A binder for this ECF-subfamily RNA polymerase sigma-70 factor from Chitinophagaceae had to solve a problem of mixed chemistry. The site was a largely helical stretch of leucines, valines and aromatic rings, interrupted by charged and polar groups. The 65-residue minibinder's two helices had to cover the greasy parts while accommodating the rest. All structures and outcomes here are computed predictions, untested by experiment.

Target sequence: MSPFLSYNDQELLAQMTQNNHKAFEELWNRYWELAFNVAYKRLKDEDQCQDLVQDLFIDLWDRRAKLFIDNFPAYLNSAIRYKVYKVLSRKNTDAPYYEAFDELVATAMGADNAVVEKELQDLATAWLNTLPAKRKEIFLLYFRENLSTKEIADRLNISQKTVQNQIGTSSKELRKKLLTAISIMPGI

Starting binder, the first baseline: MTRKEIKKEGLKSLKEILKDIIELGKMYENGMDAKEYHKKLIKLTNELFDFMFDFLKILFKEENQ

The two are predicted to dock like this:
Amino acid sequence: MSPFLSYNDQELLAQMTQNNHKAFEELWNRYWELAFNVAYKRLKDEDQCQDLVQDLFIDLWDRRAKLFIDNFPAYLNSAIRYKVYKVLSRKNTDAPYYEAFDELVATAMGADNAVVEKELQDLATAWLNTLPAKRKEIFLLYFRENLSTKEIADRLNISQKTVQNQIGTSSKELRKKLLTAISIMPGI
Amino acid sequence: MTRKEIKKEGLKSLKEILKDIIELGKMYENGMDAKEYHKKLIKLTNELFDFMFDFLKILFKEENQ
């Protein structure tokens, strides 16, 4: 049983700043599951979440002399959300999409309609750019020319079934990316 | 409805959906049940997706004029 079990968070942080490994271990024991659950809500991957939580606490230890932390649970929540955001934005070429989504949300509540419309067009462009070139071409024909799936199939010399499957698969992927963008939005 | 009026109503709907998403996040931070949060998050995501999918046709059609 930790000798620091009765210490509050601020007392543990003070001991940790003085290089006390046992105080750091007590912070880990108290809070690793909270940090893991915050990450898991967004990642749904146990191994990845475990790695992020370990990285967070390694960073905490490494920076212990430089950090000022008023509210450890709030610090943890913000830090893990940021690490999840970095993982999701770096996994592929989707960083421009997440940046465009953040900009739309930032402008939507206060900007005039012309600015919001432009940000939505920028988001739509970034969203389609997350697709492979062939899928992007199908969606451009669908949106810009209002072609039916049969007309798209004829234009591209492929089966209508292939077009339907590409639209369906891509729509599911784009919906997942939207869910991710919403779920990882930094706290306001 | 004119094209301008359709776009205006669409942007109003967008702002309402985004506001609801932001408020849901705040409710979750303030102790909302995780199962209820996830259910509402999926619902609002689907609403935003369906809105964007329909509204993009309006936006891109204007570019082709």

## Y28W/M52Y

Relative to the baseline, Y28W/M52Y was predicted to be detrimental to binding. Binder position 28 traded a hydrogen bond to the target's K41 for packing on its Y75. Binder M52 had rested on target L123, and tyrosine added backbone hydrogen bonds and packing at target L120 and A124. Those extra contacts did not explain the setback.

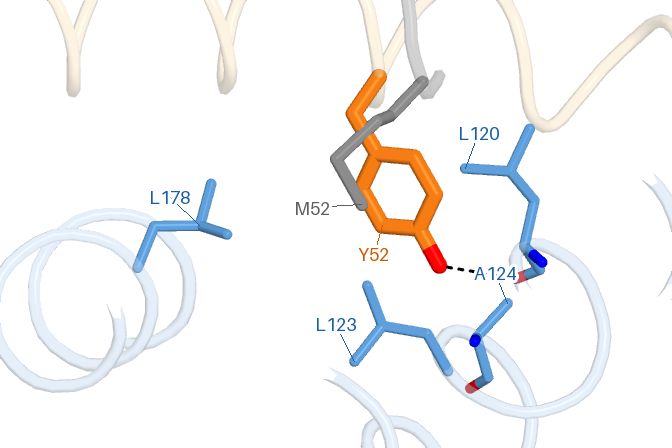
M52Y beside target L120, L123, A124 and L178, with the old side chain gray, the new one orange and the target's residues blue. Here and below, any dashes link polar atoms that lie close in one sampled model; the text counts only contacts that most of the models share.

## K15L/L18M

The K15L/L18M variant was expected to bind far less avidly than the baseline. On the binder's first helix, L15 kept the lysine's packing on target A108 and V116 but could not hydrogen-bond to target N113. Position 18 shifted from target L104 to V105 and A108. Either the missing polar bond or the displaced packing could have been costly.

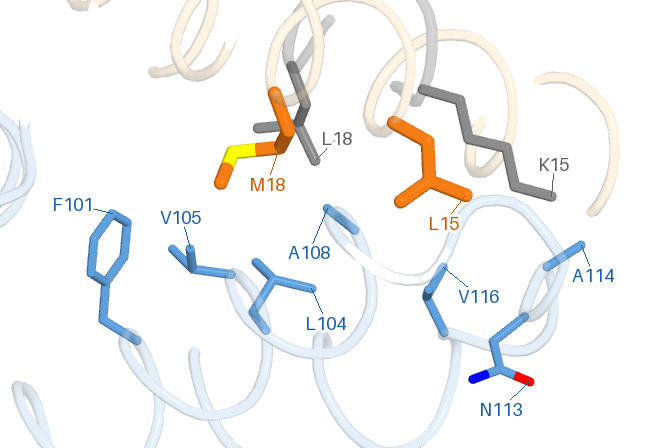
K15L/L18M among target F101, L104, V105, A108, N113 and V116.

## I21E/F60I

Modelled with the target, I21E/F60I appeared to be a much weaker binder. Binder I21 had lain against target I182, and binder F60 against target A124, F143 and R144. The variant could not be placed reliably, so its contacts were unknown. A charge beside a greasy isoleucine was one plausible culprit.

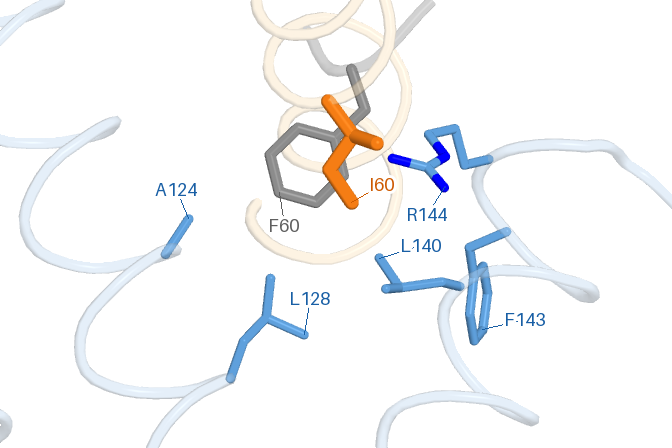
F60I with target A124, L128, L140, F143 and R144.

## D50E/F55S

Under D50E/F55S, the predicted interface became weaker. Binder D50 had formed a salt bridge with target R175, whereas the longer glutamate found no lasting partner. Replacing binder F55 with a small, polar serine left only a glancing touch on target L120, probably sacrificing hydrophobic cover.

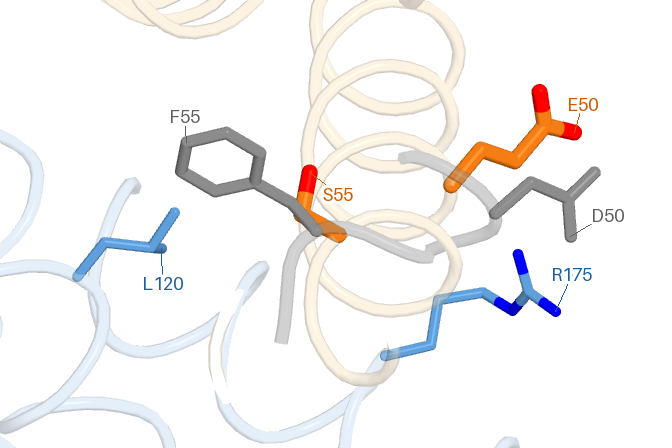
D50E/F55S with target R175 and L120.

## L11Y/L48V

When L11Y/L48V was modelled, the complex was destabilized. Binder Y11 retained the leucine's packing on target N113 and E117 and added a hydrogen bond to the latter. Binder V48 still reached target L178. The contacts offered little explanation, although valine is shorter than leucine and less comfortable in a helix.

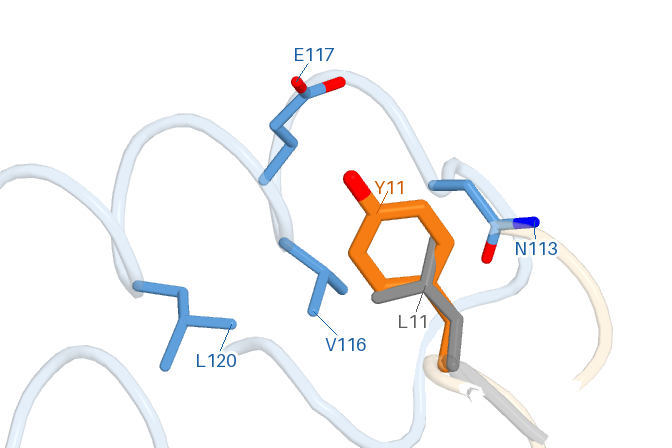
L11Y near target N113, V116, E117 and L120.

## E29R/F53E

E29R/F53E came out as neutral for predicted affinity, and the baseline stayed. Binder E29 had only grazed the target, while arginine hydrogen-bonded to the backbone of target G187. Binder F53 had contacted target F139, Y142 and F143, and glutamate kept only F143. Gain and loss may have cancelled.

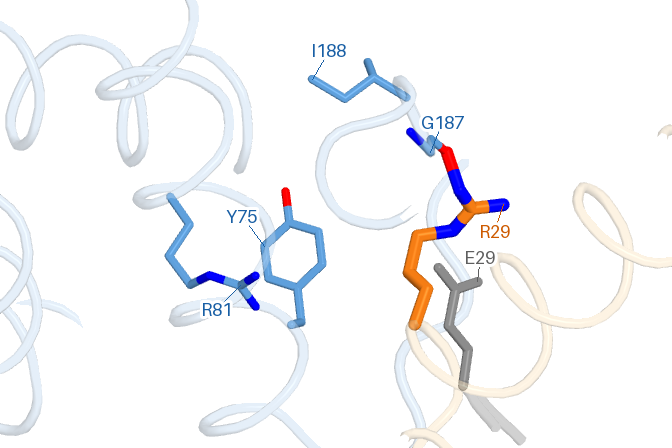
E29R near target Y75, R81, G187 and I188.

## L48F/K57R

L48F/K57R was predicted to hurt binding relative to the baseline. Binder F48 added target F101 to the leucine's contact with L178. Binder R57 exchanged the lysine's hydrogen bond to target Y142 for bonds to N146. Elsewhere, binder L14 and M52 lost their packing on target L104 and L123, so the larger side chains may have disturbed the fit.

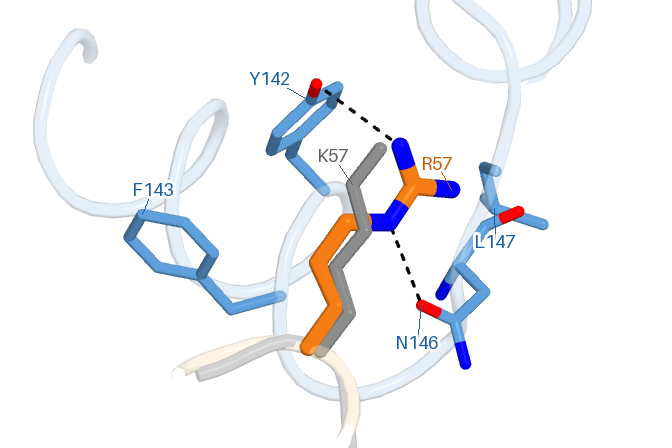
K57R beside target Y142, F143, N146 and L147.

## L14F/Y28Q

The L14F/Y28Q variant was expected to bind about as well as the baseline and was not kept. Binder F14 preserved the leucine's contacts with target L104 and L120 and also reached V116, a suitably nonpolar setting for a ring. Binder Q28 gave up the hydrogen bond to target K41, suggesting that this bond was dispensable.

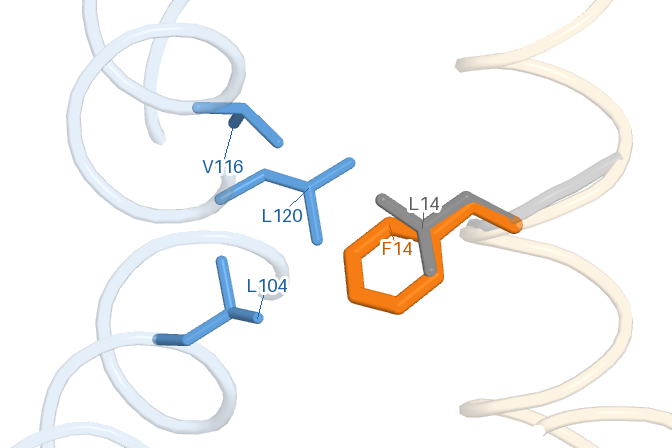
L14F with target L104, V116 and L120.

## K15R/L41A

In the model, K15R/L41A looked like a stronger binder, and it became the baseline. Binder R15 kept the lysine's hydrogen bond to target N113 and added bonds to the backbone of target A108 and A111. Arginine's several donors suit the carbonyls exposed where a helix ends.

Binder A41 only brushed target L179 and I182, where leucine had packed, while binder Y37 gained a bond to that isoleucine's backbone. The salt bridge from binder D50 disappeared. The arginine offered an attractive explanation, but neither edit was tried alone.

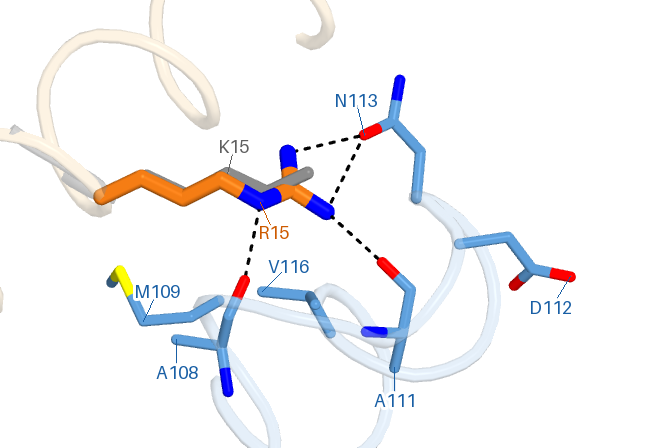
K15R among target A108, M109, A111, D112, N113 and V116.

## Y37W/F53Y

With Y37W/F53Y, the computed interface became neither stronger nor weaker, so the baseline held. Binder W37 still rested on target S183 but lacked the tyrosine's backbone hydrogen bonds to target I182 and S183. Binder Y53 met target F143 just as phenylalanine had. Both positions seemed tolerant of another ring.

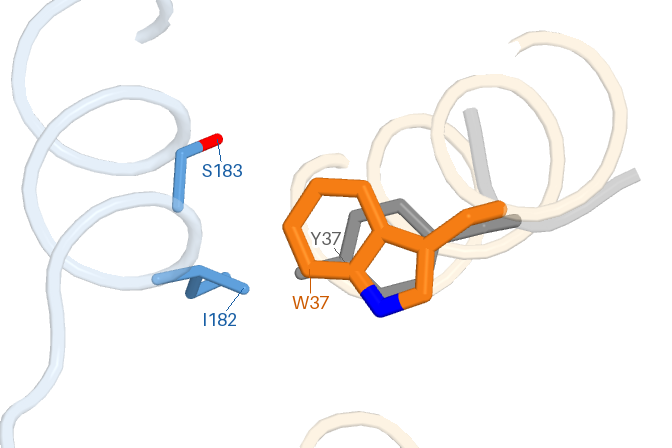
Y37W beside target I182 and S183.

## L44Y/T45L

Modelling L44Y/T45L gave a less stable complex. Binder position 44 went from grazing target I182 to having no consistent contact. Position 45 left target R175 and L178, kept L179, and spread onto F101, A181, I182 and M185. Binder I21 and I42 each lost packing, hinting that the added bulk displaced its neighbors.

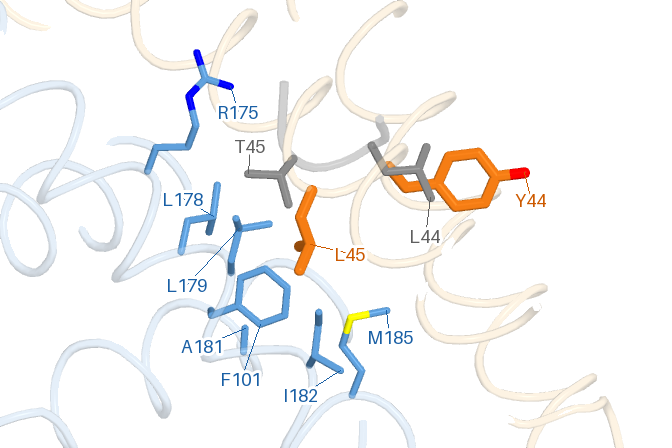
L44Y/T45L with target F101, R175, L178, L179, A181, I182 and M185.

## L11V/L14Q

L11V/L14Q was an affinity-reducing change in the predictions. Binder V11 kept the leucine's contacts and added target V116. Binder Q14 held on to target L120 but lost L104. A polar amide probably suited this greasy patch poorly, though the valine could have contributed.

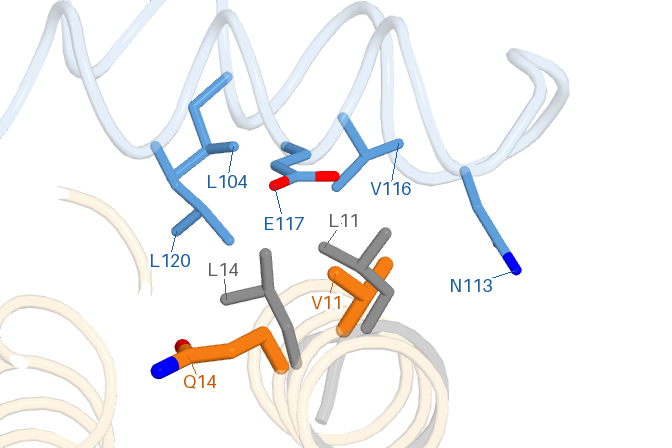
L11V/L14Q with target L104, N113, V116, E117 and L120.

## A41K/F53M

A41K/F53M was predicted to benefit binding and replaced the baseline. Where alanine had hardly made contact, binder K41 packed along target L179, I182 and S183 and hydrogen-bonded to the serine. Lysine's hydrocarbon stem and polar tip suit such a boundary. Flexible M53 on the binder reached target F139 as well as F143, which the ring had already touched. Either edit, or both, could have supplied the gain.

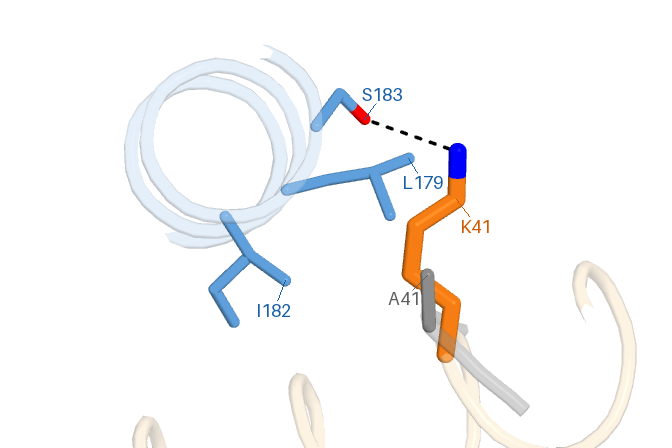
A41K beside target L179, I182 and S183.

## L14Y/F49L

The L14Y/F49L variant was expected to bind much less avidly than the baseline. Binder F49 had spanned target W127, S171, L174, R175 and L178, and leucine reached only the last two. Binder Y14 kept target L104 but exchanged L120 for A108 and V116, while neighboring R15 and L18 lost packing. Losing the broad ring at 49 probably mattered, though the hydroxyl at 14 may also have been unwelcome.

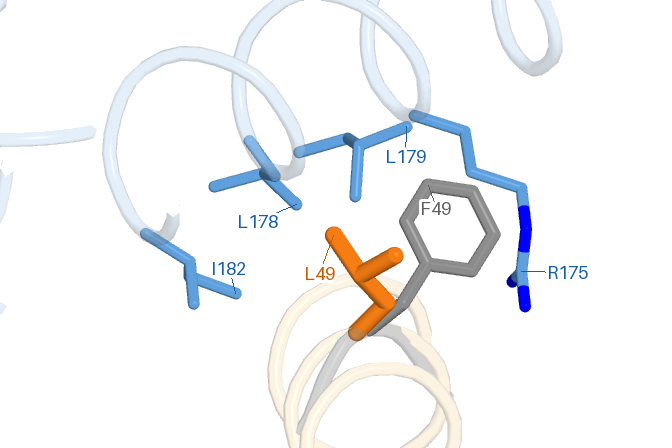
F49L with target R175, L178, L179 and I182, with the old binder laid onto the new pose.

## F60S/N64I

F60S/N64I appeared no different as a binder when modelled, and the baseline stood. Binder S60 gave up the ring's packing on target L128, L140, F143 and R144, leaving a backbone hydrogen bond to R144. Binder I64 lost the asparagine's bond to that arginine but packed on it and on target L140, and its backbone bonded to target T125. The isoleucine may have taken over part of the ring's job.

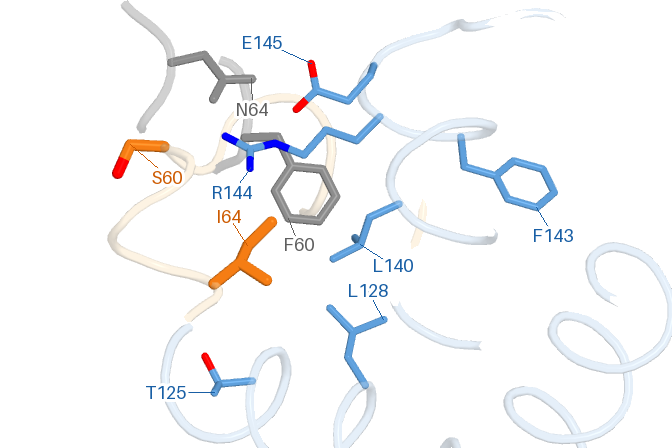
F60S/N64I among target T125, L128, L140, F143, R144 and E145.

## What this target wants

The best design carried K15R, L41K and F53M relative to the start. It was predicted to bind far better, with a confidently modelled interface.

Final binder: MTRKEIKKEGLKSLREILKDIIELGKMYENGMDAKEYHKKKIKLTNELFDFMMDFLKILFKEENQ

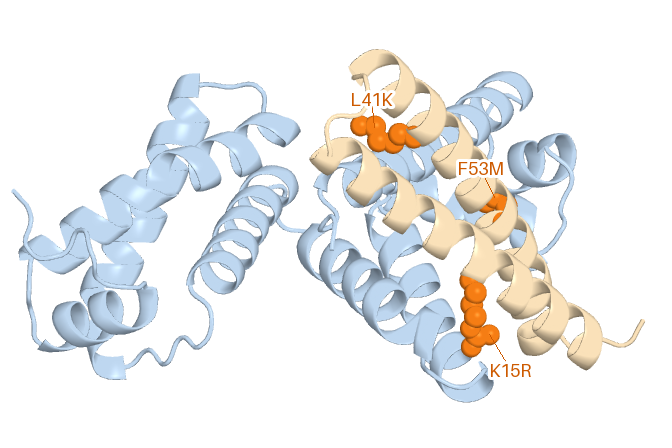
The whole final complex, with the target pale blue, the binder pale orange and side chains that differ from the start as orange spheres.

The predictions favored a hydrophobic core with polar bonds at its edges, though paired edits made each position's role an inference. On the binder's first helix, that meant leucine at 11 and 18, leucine or phenylalanine at 14 against target L104 and L120, and isoleucine at 21 against target I182. Arginine at 15 suited the target's backbone at A108 and A111.

On the second helix, they favored binder F49 against target W127 and L174, supported by T45, L48, M52, F55 and L56. Lysine at 41 fitted beside target S183, and methionine at 53 beside target F139 and F143, although 53 seemed permissive. Binder F60 appeared replaceable when 64 turned hydrophobic.

The changes to avoid were polar side chains at binder 14, 21 or 55, leucine at 15, a smaller residue at 49, and extra bulk at 45, 48 or 52. Added contacts alone did not reliably improve predicted binding.